The binder covers a surface of the transcription factor Pcc1 where the exposed edge of a β-strand runs beside a helical face, with hydrophobic side chains in the middle and charged ones at the rim. The binder is a nanobody, and both chains are numbered sequentially, without an antibody numbering scheme. All structures and effects on binding come from prediction, so they are plausible estimates and not measurements.

Target sequence: MSPSHSLELKVEYPSEAMAEVVRAALAVDDELQPDKVKRDMYVEGNILSINFKANEARYLRASFSAFMDVLVLATRTIEEFGPAYKLAAV

Starting nanobody: QVQLVESGGGSVQAGGSLRLSCAASGTISSFGWFGWFRQAPGKEREGVAALLTSIRASYYADSVKGRFTVSLDNAKNTVYLQMNSLKPEDTALYYCAATRGDDIDPFDEDDYDYWGQGTQVTVSA

The two are predicted to dock like this:
């Protein structure tokens, strides 16, 4: 894939444990169009980093928009319920 | 009524650093996104960094990742853009933008409702 569009998203959490819980929850969420968009996700300290790459901006925007919806939901759920969320996801 | 005022622009040699400020009138936490855009002479305006305030998420274009950092100071009602390891290609007029929406493309200028007047950054070789 020749890079023409890429983005880096970083989210700071109160702890590394919370960042990892969010990463694990999001790891089960497959990319909508894996042949159009590449997505990498990792935790360093208390920061979750996500990198998106796509050939066209429209695929990047669609993937980003879908991911942001899930990211915001996951983050707020874990803030409210704490570690219990990850047990329910199993 | 929202007003955004940028400051901190100037001239610096390549490899240097600058910190831009965007002071907002009104409560900054009531916005969804803040965005930093830049426009070099003869080029289209492009997004470089953005901040989603609800979950402290920051967003970076590939051309600036690892060099620029966006941050928020609620007490001063101000968003910052820390620019390190500056290159001549970073020379541009830099704009701060904001919107109350949170379902946007953070680098699509048409998704932002409020704009500052811009601050010039010049990086000499």
């Amino acid at each position: 894939m020749s890079p023409s569009h890429s983005l880096e998203l970083k989210v700071e959490y109160p702890s590394e444990a919370m960042a990892e819980v969010v990463r694990a929850a999001l790891a089960v969420d497959d990319e909508l169009q894996p042949d159009k968009v590449k997505r990498d996700m990792y935790v360093e300290g208390n920061i979750l980093s996500i990198n998106f790459k796509a050939n066209e901006a429209r695929y990047l925007r669609a993937s980003f928009s879908a991911f942001m919806d899930v990211l915001v939901l996951a983050t707020r759920t874990i803030e409210e319920f704490g570690p219990a969320y990850k047990l329910a996801a199993v | 009524q929202v007003q955004l005022v940028e400051s901190g622009g100037g001239s610096v040699q390549a490899g240097g650093s600058l910190r831009l400020s965007c002071a907002a009138s009104g409560t900054i936490s009531s916005f969804g996104w803040f965005g930093w855009f830049r426009q070099a002479p003869g080029k289209e305006r492009e997004g470089v960094a953005a901040l989603l305030t609800s979950i402290r998420a920051s967003y970076y274009a590939d051309s600036v990742k690892g060099r620029f950092t966006v941050s928020l100071d609620n007490a001063k009602n101000t968003v910052y853009l820390q620019m390190n390891s500056l290159k001549p290609e970073d020379t541009a007029l830099y704009y701060c933008a904001a919107t109350r929406g949170d379902d946007i493309d953070p680098f699509d200028e048409d998704d932002y409702d409020y704009w500052g007047q811009g601050t010039q950054v010049t990086v000499s070789a």

At the start, the binder's Ser58 and Tyr60 form backbone hydrogen bonds with the target's strand at Lys10 and Glu8. The binder's Trp33, Ile55, Tyr59 and Pro106 supply much of the hydrophobic packing. Each round mutates the parent sequence, meaning the best design so far, and is compared with it.

The first round combines Arg56→Asp in CDR2 with Asp111→Glu in CDR3, and predicted binding is weaker. In the parent, Arg56 only grazes the target's Lys10, Val11 and Glu12, while Asp111 makes no lasting contact. The variant cannot be placed reliably on the target. A new negative charge near Glu12 may be unfavorable, but the two mutations are not tested separately.

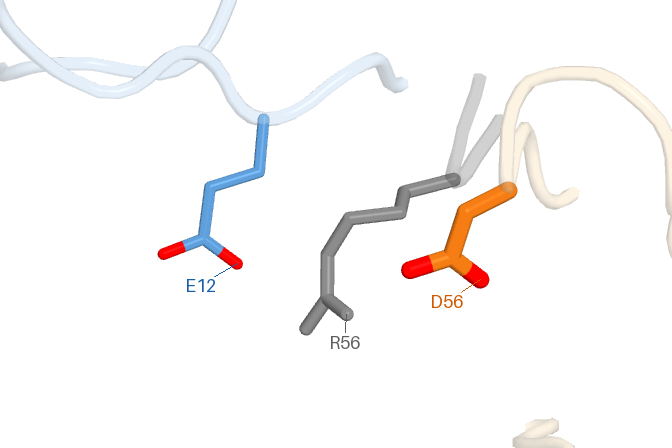
Arg56→Asp near the target's Glu12, with the old side chain in gray, the new one in orange and target residues in blue. Dashes in these pictures mark polar contacts in a single prediction; only those that persist from model to model count as bonds in the text.

With Ser58→Pro and Tyr59→Leu in CDR2, the modelled interface deteriorates. Ser58 had paired with the backbone of the target's Lys10, and Tyr59 had rested on its Leu7 and Phe64. No dependable binding geometry emerges for the variant. Proline lacks an amide hydrogen and restricts the backbone, so it plausibly disrupts strand pairing.

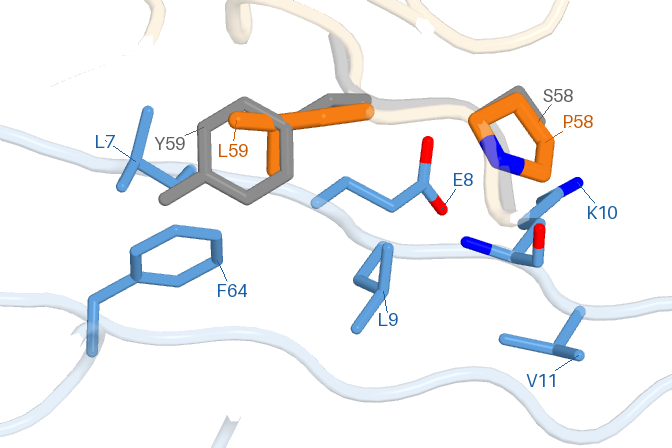
Ser58→Pro and Tyr59→Leu beside the target's strand from Leu7 to Val11 and its Phe64.

Tyr59→Met alone is predicted to strengthen binding. Methionine keeps the contacts with the target's Leu7 and Phe64, while the binder gains hydrogen bonds from Ser54 to the target's Arg76 and from the Arg56 backbone to that of Glu12. A slimmer, more flexible side chain may let CDR2 settle closer. Met59 enters the parent sequence.

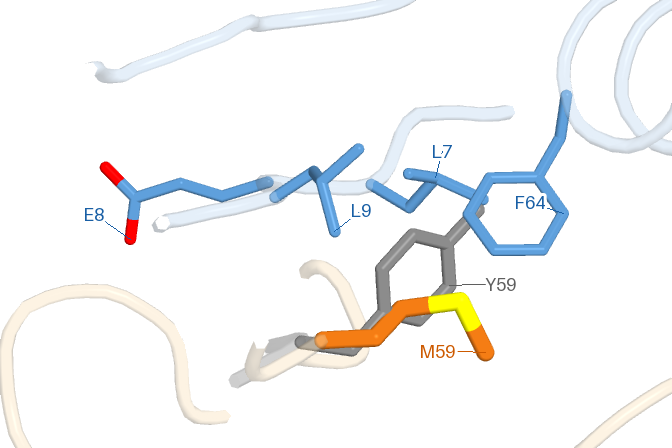
Tyr59→Met next to the target's Leu7, Glu8, Leu9 and Phe64.

Ser54→Trp in CDR2 is inferior by the score. The hydrogen bond to the target's Arg76 gives way to packing against that residue, and the binder's Lys65 shifts from the target's Glu8 to Ser6. The large indole ring may fit poorly at this polar rim.

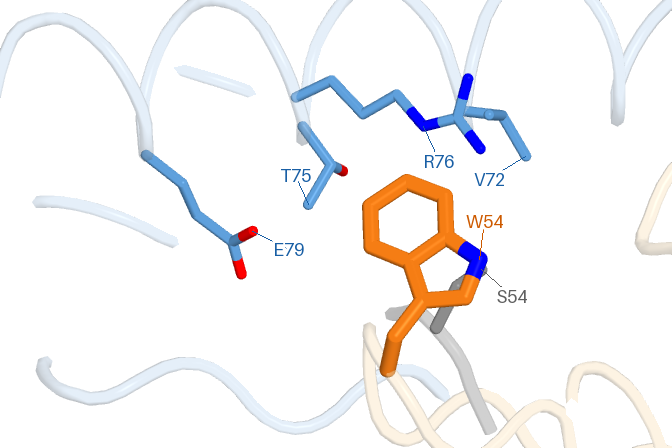
Ser54→Trp by the target's Val72, Thr75, Arg76 and Glu79.

Pro106→Val in CDR3 is expected to reduce affinity. Both residues lie against the target's Phe64, so the contacts offer no clear explanation. Valine may give up proline's rigidity without reaching any new surface.

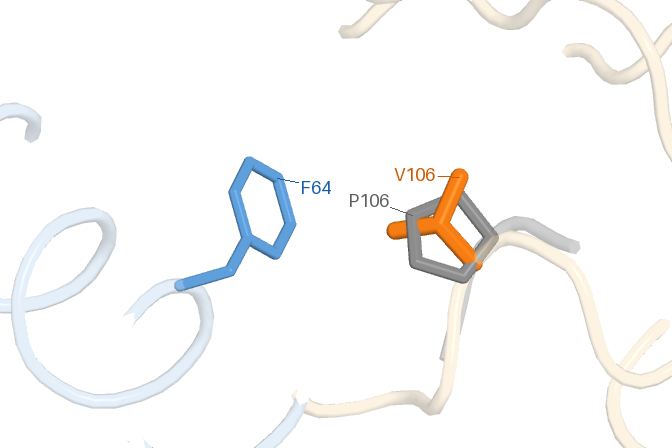
Pro106→Val against the target's Phe64.

When Arg56→His is paired with Pro106→Leu, the modelled interface improves. His56 preserves the backbone bond to the target's Glu12. Leu106 reaches beyond Phe64 to the target's Leu60 and Arg61, and the binder's Met59 picks up the target's Leu9. The wider hydrophobic contact is a likely contributor, although this round cannot apportion the gain. Both mutations are carried forward.

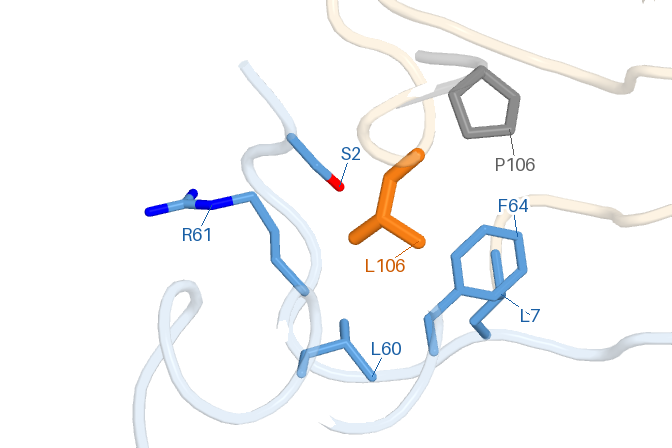
Pro106→Leu among the target's Leu7, Leu60, Arg61 and Phe64.

Asp105→Trp with Phe107→Leu, both in CDR3, is predicted to weaken binding. Trp105 lies on the target's Arg61 and Ser65 but cannot keep the salt bridge that Asp105 makes with Arg61 in the parent, and the binder's Asp108 forms one instead. Leu107 loses a marginal contact with the target's Leu7, and the binder's Trp33 comes away from Phe64. The lost packing may matter as much as the rearranged charges.

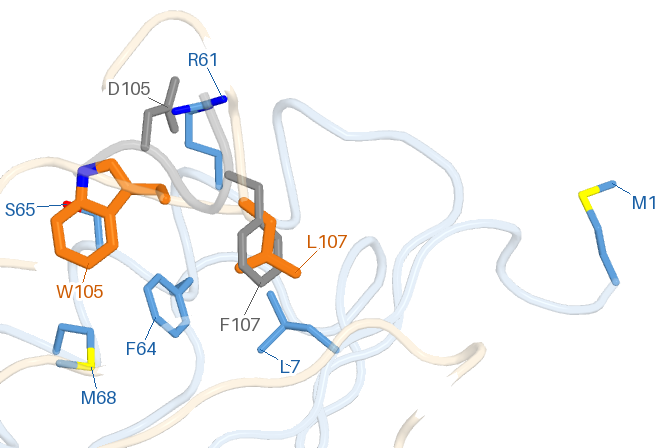
Asp105→Trp and Phe107→Leu near the target's Leu7, Arg61, Phe64 and Ser65.

For Ser58→Val together with Asp102→Glu, predicted binding is stronger. Val58 maintains backbone pairing with the target's Lys10. In CDR3, Asp102 had no stable partner, whereas the longer Glu102 forms a salt bridge with the target's Arg76. That bridge and valine's preference for β-strands could each help, even though Met59 loses touch with the target's Leu9. Both mutations join the parent sequence.

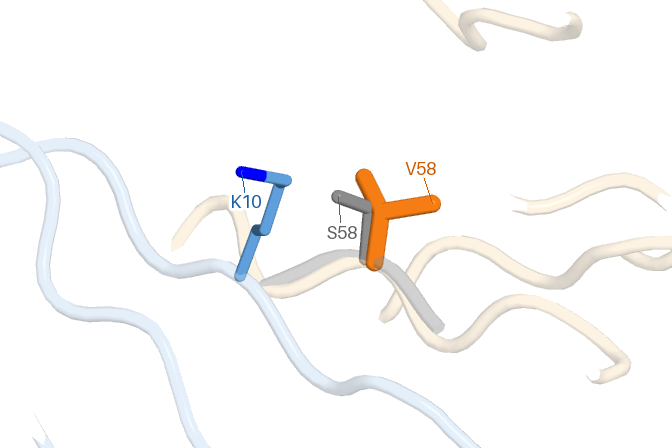
Ser58→Val opposite the target's Lys10.

Val58→Ala with Leu106→Phe is far inferior by the score. Ala58 still pairs with the target's Lys10, but Phe106 touches only Leu7 and Phe64, where leucine also reaches Leu60 and Arg61. The binder's Trp33 loses Phe64 as well. The flat ring may suit this hollow poorly, and alanine may support the strand less well.

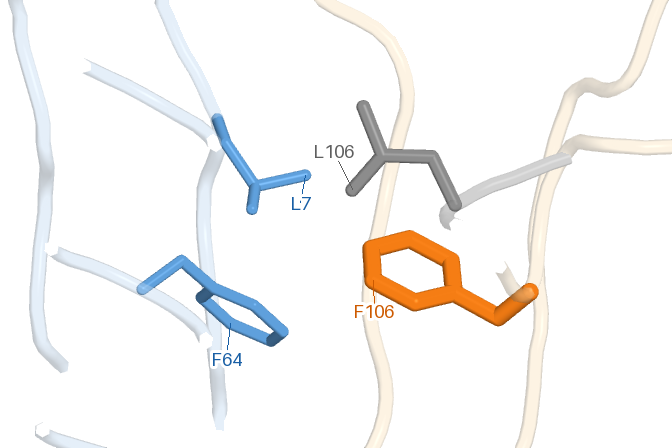
Leu106→Phe at the target's Leu7 and Phe64, with the old binder superimposed on the new pose.

Reverting a single position with Leu106→Pro makes the modelled interface deteriorate. Proline retains the target's Phe64 but gives up Leu7, Leu60 and Arg61, and the binder's Trp33 again separates from Phe64. This isolates a benefit of leucine, most likely its greater reach.

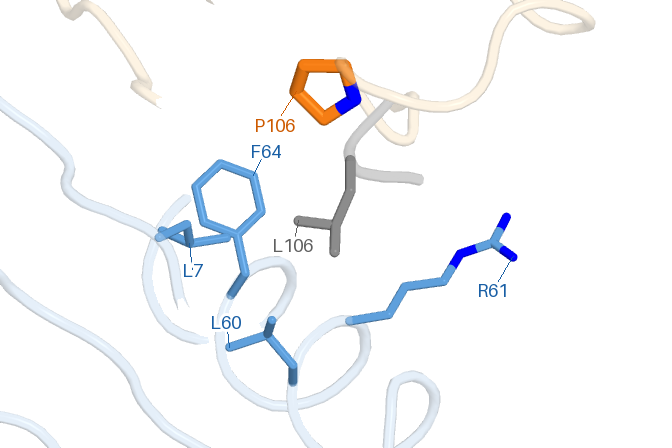
Leu106→Pro among the target's Leu7, Leu60, Arg61 and Phe64.

Ile55→Thr in CDR2 is expected to reduce affinity sharply. Isoleucine sits on a helical patch formed by the target's Leu71, Val72 and Thr75, and with threonine the complex has no trustworthy pose. Threonine is similarly branched but smaller and polar, which suggests that the patch needs a well-fitted nonpolar side chain.

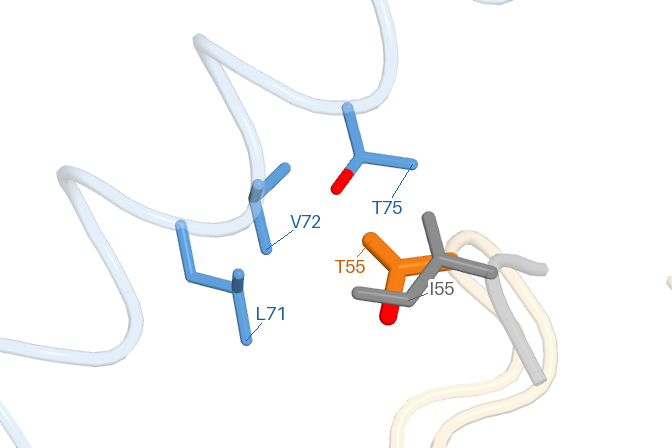
Ile55→Thr at the target's Leu71, Val72 and Thr75.

Ser54→Ala with Asp105→Asn leaves predicted binding essentially unchanged. Ala54 loses the hydrogen bond to the target's Arg76, and Asn105 stays against Arg61 without a salt bridge. The binder's Tyr60 gains packing on the target's Lys10. Both polar interactions appear dispensable, unless that gain masks their loss, and the parent sequence stays as it is.

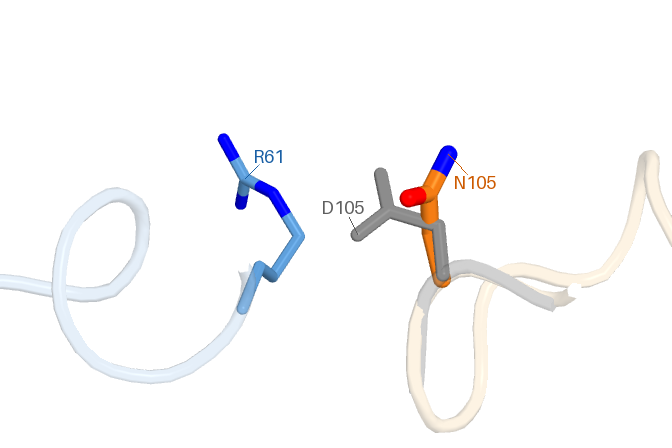
Asp105→Asn beside the target's Arg61.

Val58→Ser with Met59→Leu is about level with the parent by the score and is not adopted. Backbone pairing with the target's Lys10 persists. Leu59 contacts the target's Leu7 as well as Phe64, and the binder's Ile104 also meets Phe64. Leucine thus seems acceptable at position 59, which points to proline as the likelier problem in the earlier Ser58→Pro and Tyr59→Leu pair.

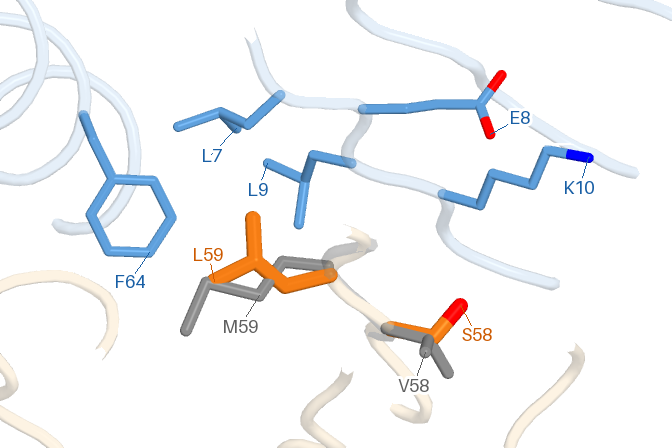
Val58→Ser and Met59→Leu along the target's Leu7 to Lys10, near Phe64.

With Ile55→Pro and Glu102→Asp, predicted binding is much weaker. Pro55 leaves the target's Leu71 and Val72 and lies on Val11 and Thr75. Asp102 still bridges to the target's Arg76, although the binder's Asp105 loses its bridge to Arg61. Uncovering the helical patch is the more probable cause.

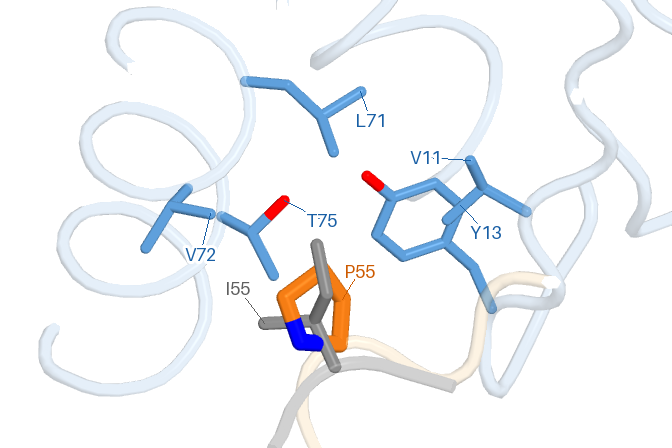
Ile55→Pro near the target's Val11, Leu71, Val72 and Thr75.

Ile55→Leu with Val58→Leu is predicted to weaken binding considerably. Both leucines keep their predecessors' contacts, at the helical patch and the target's Lys10 respectively, and only the bridge from the binder's Asp105 to Arg61 disappears. That hardly accounts for so large a drop. Side-chain shape may matter, since both mutations remove β-branching.

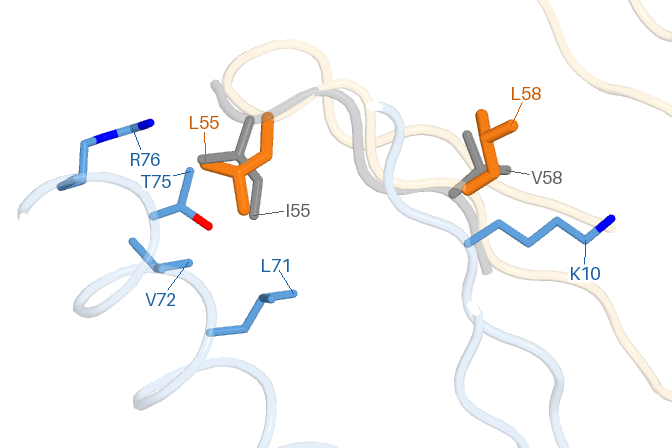
Ile55→Leu and Val58→Leu by the target's Lys10, Leu71, Val72 and Thr75.

The modelled interface deteriorates markedly with Val58→Thr and Leu106→His. Thr58 preserves pairing with the target's Lys10, while His106, like phenylalanine before it, touches Leu7 and Phe64 but misses Leu60 and Arg61. A polar ring is probably a poor match for this hollow, though a contribution from Thr58 cannot be excluded.

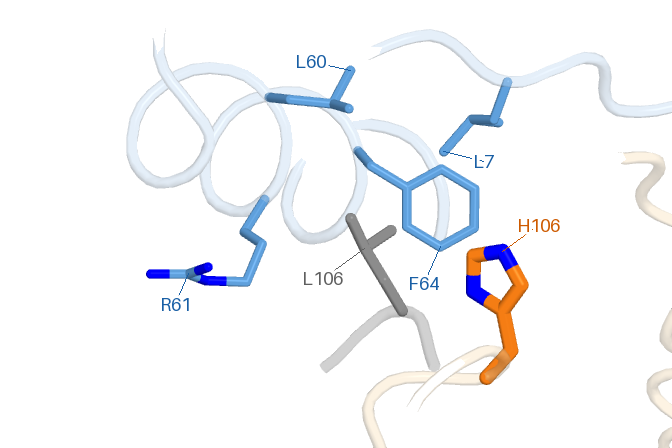
Leu106→His among the target's Leu7, Leu60, Arg61 and Phe64.

Ala57→Gly with Leu106→Pro is expected to reduce affinity greatly. In the parent, Ala57 of CDR2 rests on the target's Val11 and Leu106 fills the hollow by Phe64, but the variant's placement is too uncertain to assign contacts. Proline alone costs less, so glycine probably adds to the loss by removing a methyl group and loosening the backbone.

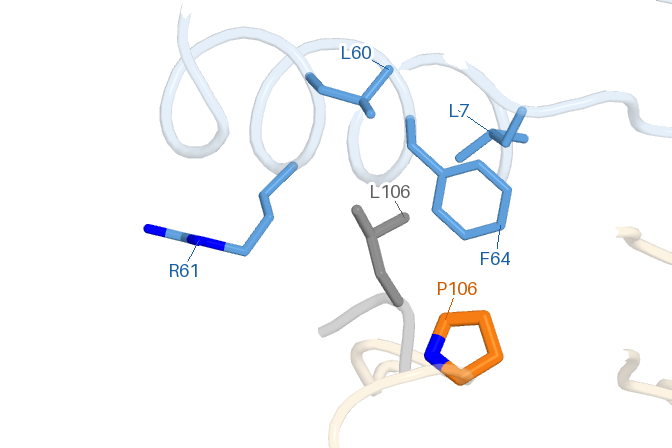
Leu106→Pro by the target's Leu7, Leu60, Arg61 and Phe64, with the variant superimposed on the earlier design's pose.

Ile55→Arg is far inferior by the score. Isoleucine's packing on the target's Leu71, Val72 and Thr75 gives way to no credible binding arrangement. A long, positively charged side chain presumably suits neither this largely nonpolar patch nor the neighboring Arg76 of the target.

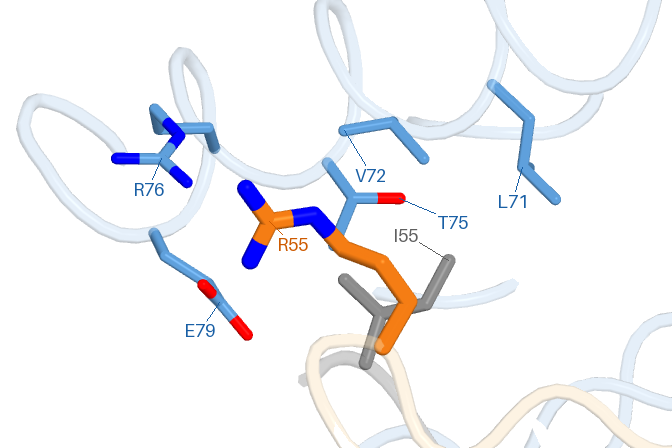
Ile55→Arg near the target's Leu71, Val72, Thr75, Arg76 and Glu79.

The best design overall carries Arg56→His, Ser58→Val, Tyr59→Met, Asp102→Glu and Pro106→Leu. Its predicted binding is much stronger than that of the starting nanobody, although confidence in the modelled interface is only moderate.

Final nanobody: QVQLVESGGGSVQAGGSLRLSCAASGTISSFGWFGWFRQAPGKEREGVAALLTSIHAVMYADSVKGRFTVSLDNAKNTVYLQMNSLKPEDTALYYCAATRGEDIDLFDEDDYDYWGQGTQVTVSA

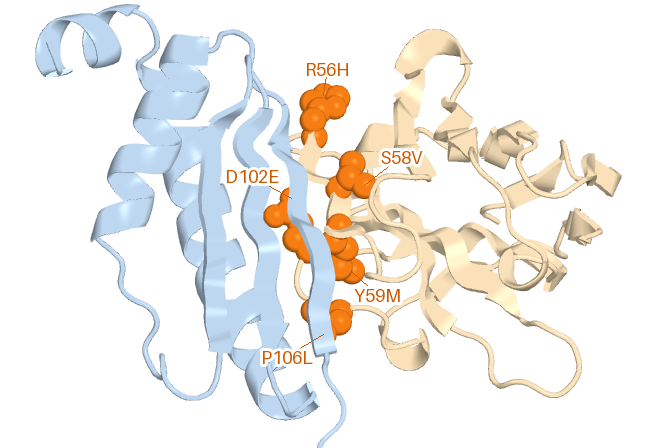
The whole final complex, with the target in pale blue, the binder in pale orange and the side chains that differ from the start as orange spheres.

Against this target, the predictions favor two closely fitted aliphatic anchors on the binder. Ile55 covers the target's Leu71, Val72 and Thr75, and every variant that replaces it fares much worse. Leu106 fills the hollow formed by the target's Leu7, Leu60, Arg61 and Phe64, where variants with shorter or aromatic side chains do less well. Methionine, or possibly leucine, is preferred at position 59, with Trp33 covering the target's Phe64 and Met68.

The predictions also favor intact backbone pairing from binder positions 58 and 60 to the target's Lys10 and Glu8, with valine or serine at 58 and alanine kept at 57. At the rim, an acidic residue at 102 can pair with the target's Arg76, while the polar bonds from positions 54 and 105 seem less important. They argue against polar or charged residues at the anchors and a bulky residue at 54, and, more tentatively, against proline at 58 or glycine at 57.